A methionine sits on a helix of the alkaline shock protein from Heliobacteriaceae, beside a strand whose backbone is open to pairing. This helix and strand form the target site for a 66-residue minibinder. Every structure and outcome here comes from computational prediction, and nothing has been measured at the bench.

Target sequence: MTVKNHSDMGSVSIADDVIANLAGQAAKECYGLVGMAPKHVFAGIGVNKRAEKAAQGIQVNAYGDHSVSLDLHVIMTYGVRIPEVARTVMERVKSAIEDQLGLSVREVNVHVHGLKIPD

Starting binder: SNSFVIRPKDGKLVIEDADGNPAPLIVEKDKDGNPVLVVVLKDRRIPIGPADEEEAKRLLRNQEAQ

At the start, the binder's first strand pairs with the target's, making backbone hydrogen bonds from F4 to target V112 and from I6 to target V110. Binder I6 and L13 both lean on target M90, while binder R7 forms a salt bridge with target E107. All changes are made in the binder.

Trial 1 changes F to L at position 4, and computed binding goes down sharply. In the first strand, F4 rests against target I82 and V112. With leucine the binder cannot be placed reliably, so there are no new contacts to read. The smaller side chain may fill too little of this hydrophobic spot to steady the strand pairing. F4 stays.

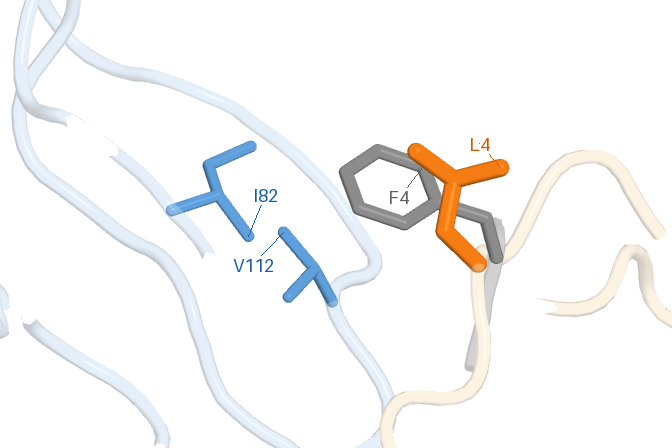
F to L at position 4, with the old side chain in gray, the new one in orange and target I82 and V112 in blue. In every panel, a dashed line is a polar contact in that particular model; the text follows the consensus of the predictions, so the two can differ.

Trial 2, D to L at position 52, underperforms in silico. The loop aspartate only grazes target R81, whereas leucine lies against it. The added contact does not pay, perhaps because a negative charge suits the neighborhood of an arginine better than a hydrocarbon does. The starting design remains the running best.

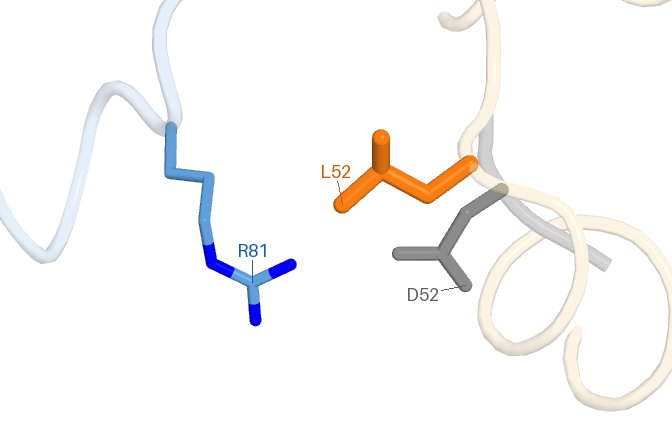
D to L at position 52, beside target R81.

Trial 3 changes A to E at position 18, and the predicted effect is positive. Alanine in this loop has no lasting contact with the target, while the longer glutamate reaches target H111 and makes a hydrogen bond. The bond accompanies the gain, though it need not be the cause. E18 is carried forward.

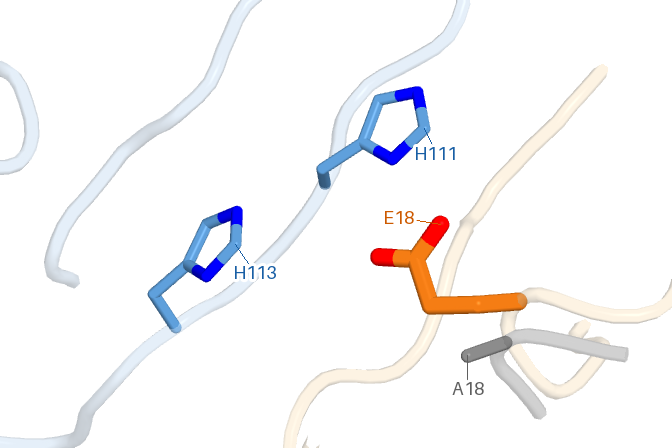
A to E at position 18, with target H111 and H113.

Trial 4 combines P to E at position 8 with A to L at position 23, and computed binding goes up by a wide margin. In the first strand, P8 lay against target E107, whereas E8 forms a salt bridge with target R87. Loop position 23 has no stable target contact before or after. Elsewhere, binder I48 moves its backbone hydrogen bond from target G79 to I82 and leaves target L115, and binder I6 leaves target I82. The gain could come from the charge pair, the shifted pose or an effect of leucine within the binder, so neither change can claim it alone. Both enter the running best.

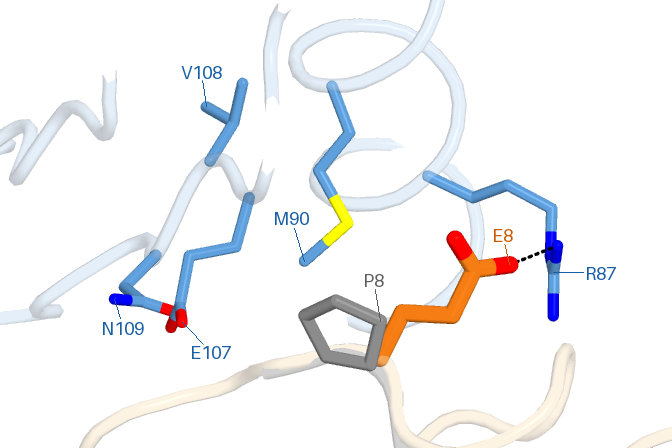
P to E at position 8, with target R87, M90 and E107.

Trial 5, L to F at position 13, is expected to hurt badly. From the second strand, L13 spans P83, R87 and M90 on successive turns of the target helix. Phenylalanine keeps R87 and M90 but loses P83, and binder L59 comes off P83 too. The rigid ring probably sits less snugly against the helix than the branched leucine. L13 is retained.

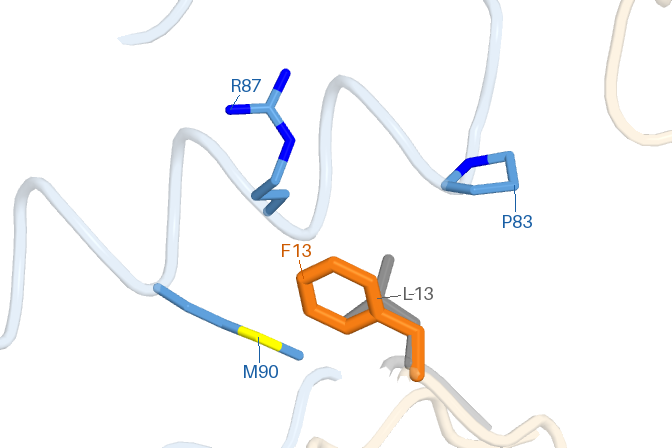
L to F at position 13, against target P83, R87 and M90.

In trial 6, I to T at position 6 has a negative predicted effect. Threonine preserves the contacts with target A86 and M90 and the backbone bond to target V110, although binder L13 slips off target R87. Both side chains are branched in a way that suits a strand, so the likely cost is placing a smaller, polar one on a hydrophobic surface. The running best keeps I6.

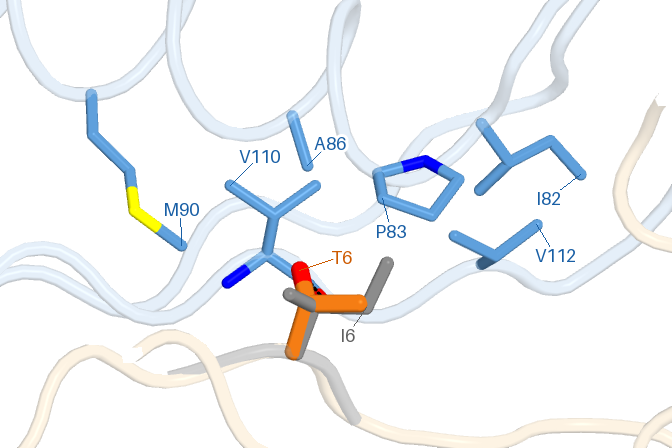
I to T at position 6, among target I82, A86, M90 and V110.

Trial 7 changes L to W at position 13, and computed binding drops steeply. Tryptophan touches target P83 but gives up R87 and M90, and binder L59 again loses P83. As with phenylalanine, binder I6 picks up target I82 without rescuing the design. The two results suggest that a large aromatic fits this stretch of helix poorly. Leucine stays.

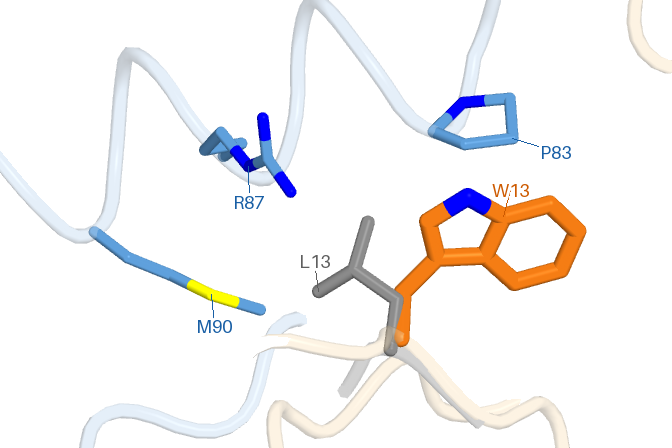
L to W at position 13, with target P83, R87 and M90.

Trial 8, S to W at position 1, underperforms the running best in silico. The terminal serine has no regular partner on the target, and tryptophan settles against target H113. The contacts do not explain why this should be a loss. The change is dropped.

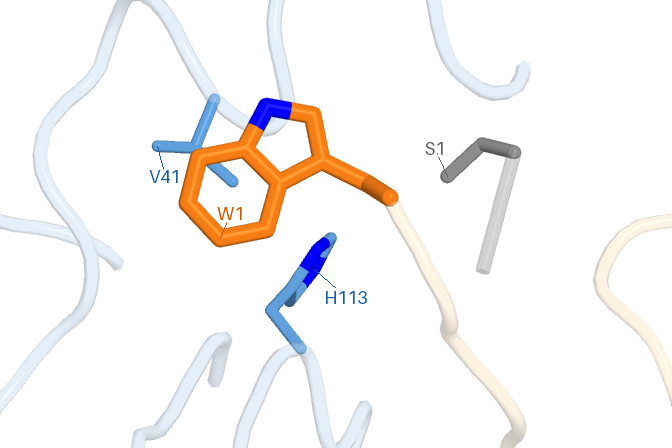
S to W at position 1, with the old binder laid onto the new pose and target V41 and H113 drawn.

Trial 9, E to S at position 53, is expected to help. The glutamate, in the loop just before the binder's helix, made no persistent target contact, while serine hydrogen bonds to target E84. Nearby, the backbone of binder E54 also bonds to E84, and binder E55 comes to rest on target P83. The backbone of binder G11 gains a bond to target R87. Replacing a negative charge with a small hydroxyl plausibly lets this corner approach the acidic E84. S53 joins the running best.

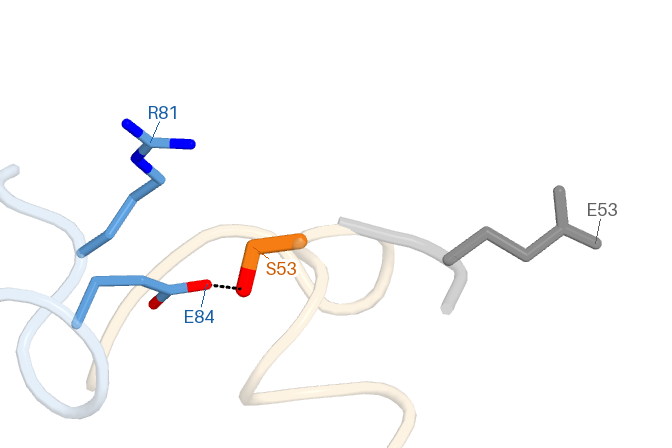
E to S at position 53, with the old binder laid onto the new pose, near target R81 and E84.

Trial 10 pairs K to Q at position 12 with E to F at position 55, and computed binding goes down. Position 12, in the second strand, only brushes target R87 in either form. In the binder's helix, F55 still covers target P83, E84 and R87, but lacks the glutamate's salt bridge to R87. The hydrogen bonds from binder positions 53, 54 and 55 to E84 also vanish. Losing this polar network is the likelier cause, though the changes are not tested separately. Neither is kept.

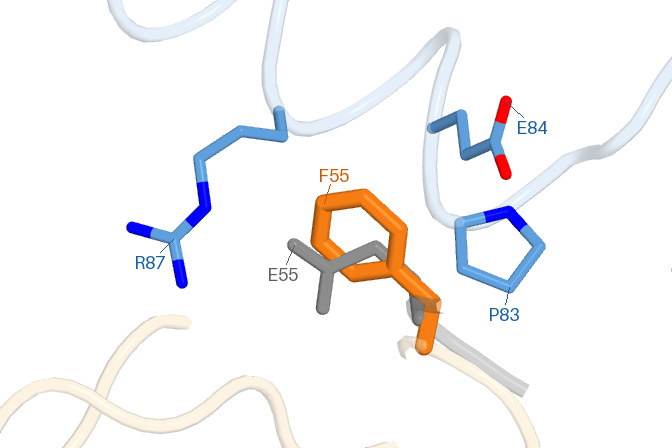
E to F at position 55, facing target P83, E84 and R87.

Trial 11 makes L to E at position 13 and S to Y at position 53, with a strongly negative predicted effect. E13 forms a salt bridge with target R87 but abandons P83 and M90, while binder E8 and G11 lose their own links to R87. Y53 lies against target R81 instead of bonding to E84, and the backbone bond from binder E54 to E84 goes too. A hydrophobic contact and a polar one are disrupted together, so the blame cannot be divided. Both changes are discarded.

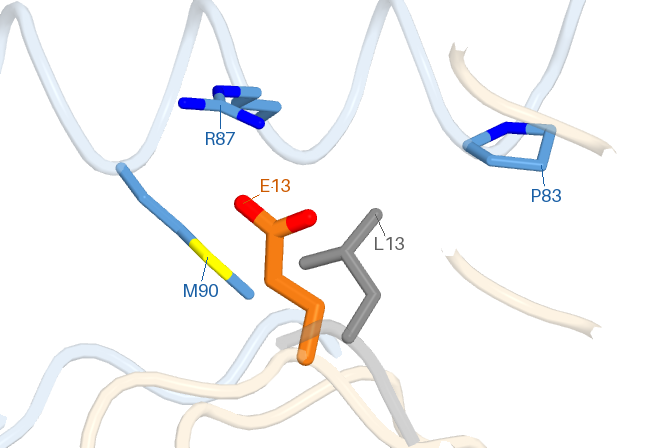
L to E at position 13, with target P83, R87 and M90.

Trial 12, E to P at position 18, leaves computed binding about level. Proline gives up the hydrogen bond to target H111 and finds no replacement. That bond therefore seems dispensable in the present design, despite the gain in trial 3. The running best keeps E18.

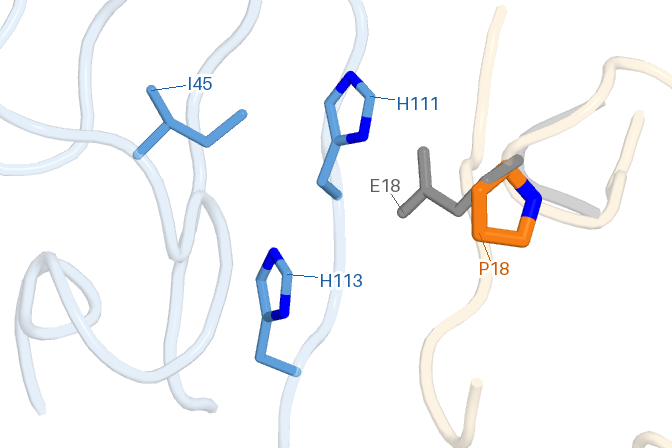
E to P at position 18, near target I45, H111 and H113.

Trial 13 joins E to P at position 8 with E to P at position 18, and the predicted effect is roughly neutral. P8 trades the salt bridge with target R87 for contact with target M90 and E107, and P18 again lacks the bond to target H111. Binder G11 also lets go of R87, and binder L13 of target P83. Since P18 alone made little difference, E8 appears unnecessary here as well. Binder E55 may now satisfy R87 well enough, or L23 may have mattered in trial 4. The running best is unchanged.

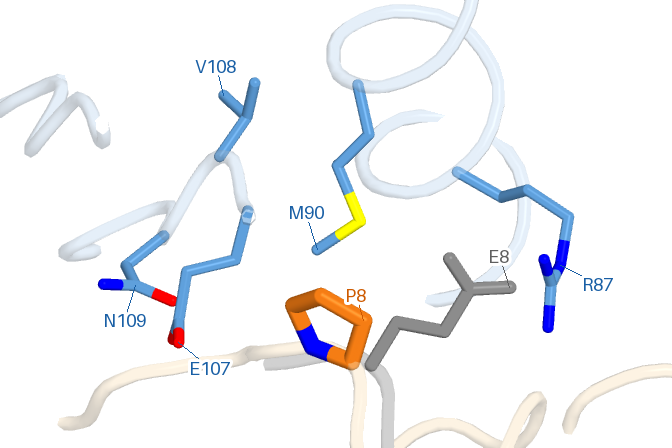
E to P at position 8, with target R87, M90 and E107.

Trial 14, E to S at position 18, performs about the same in silico. Serine loses the bond to target H111, while binder F4 gains contact with target I82. Glutamate, proline and serine thus serve about equally in this loop, and the contacts leave the earlier advantage over alanine unexplained. E18 remains.

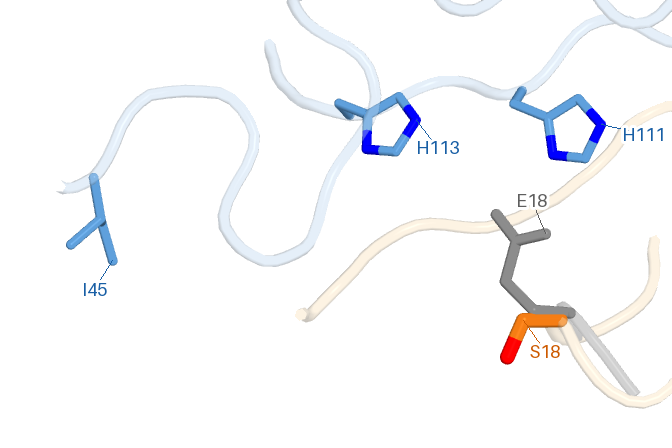
E to S at position 18, near target I45, H111 and H113.

Trial 15, R to M at position 7 together with L to I at position 59, is expected to hurt. In the first strand, methionine still touches target N109 but loses the arginine's hydrogen bond to it and the salt bridge to target E107. In the binder's helix, I59 meets target P83 as leucine did, yet the backbone bonds from binder E54 and E55 to target E84 disappear. New contacts, including a bond from binder R44 to the backbone of target H113, do not compensate. Either the lost charge pair or a nudged helix could be responsible, and neither change is adopted.

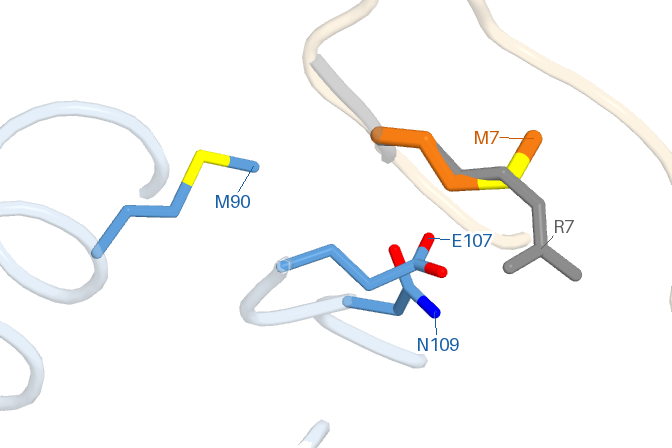
R to M at position 7, with target M90, E107 and N109.

Trial 16 changes L to Y at position 13 and I to K at position 48, and computed binding falls far. In the fifth strand, I48 had lain against target I82 and P83, with a backbone bond to I82. The new design has no dependable placement on the target. Tyrosine may share the trouble of the other aromatics at position 13, and lysine would bring a charge to a hydrophobic patch, but their separate effects are unknown. L13 and I48 stay.

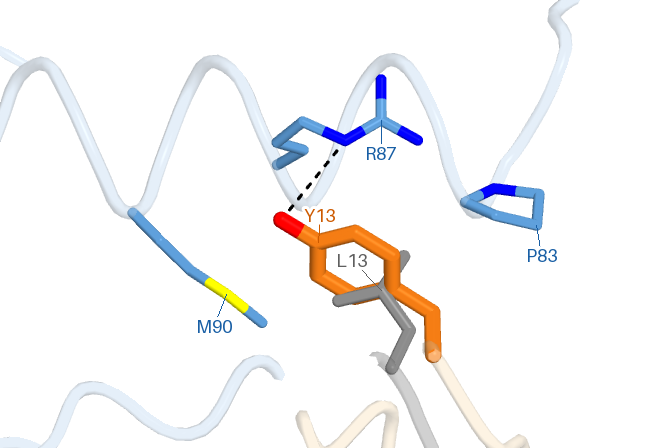
L to Y at position 13, with target P83, R87 and M90.

Trial 17 combines V to M at position 5 with S to A at position 53, and it underperforms heavily in silico. In the first strand, M5 keeps the valine's contact with target H111 and adds N109. Alanine has no hydroxyl to offer target E84, the backbone bonds from binder E54 and E55 to E84 are lost, and E55 leaves target P83. This fits a role for serine in seating the binder's helix, although methionine may contribute to the loss. Both changes are set aside.

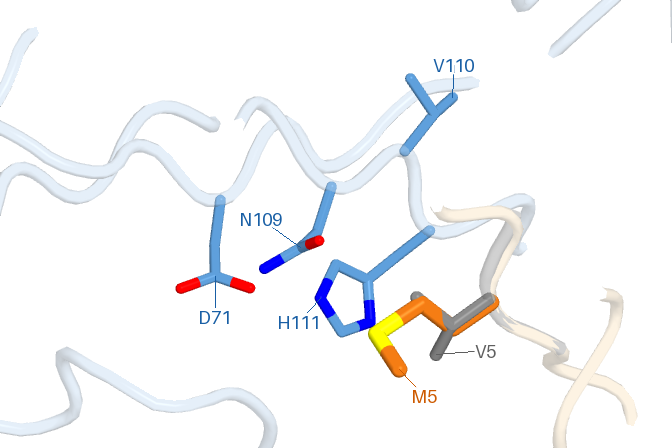
V to M at position 5, with target N109, V110 and H111.

The overall best is the design from trial 9, carrying A to E at position 18, P to E at position 8, A to L at position 23 and E to S at position 53. It far outperforms the start in silico, and its interface is predicted with confidence.

Final binder: SNSFVIREKDGKLVIEDEDGNPLPLIVEKDKDGNPVLVVVLKDRRIPIGPADSEEAKRLLRNQEAQ

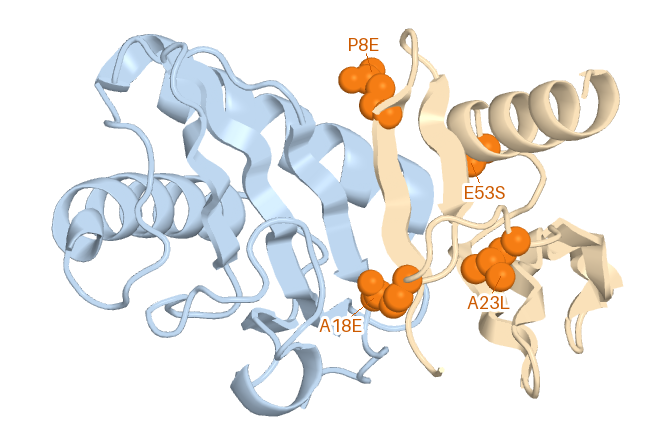
The whole final complex, with the target in pale blue, the binder in pale orange and the side chains that differ from the start as orange spheres.

The predictions favor a binder that pairs a strand with target V110 and V112 and covers the neighboring helix with closely fitting hydrophobic side chains. Single changes support phenylalanine at binder position 4, isoleucine at 6, and leucine at 13 across target P83, R87 and M90. Binder I48 and L59 extend this surface around P83, though each is only varied alongside another change.

Around that core, the predictions favor matched polar groups. The clearest is a small hydrogen bond donor, serine, at binder position 53 facing target E84. Paired changes give weaker support to glutamate at 55 opposite target R87 and arginine at 7 opposite target E107. Binder E8 and L23 bring a large predicted gain together, yet positions 8 and 18 both accept proline in the final design.

The changes to avoid, by these predictions, are aromatics at position 13, a smaller side chain at 4, a polar one at 6, and those that break the hydrogen bonds to target E84. Adding hydrophobic bulk at the rim, as at positions 1 and 52, makes new contact but lowers computed binding.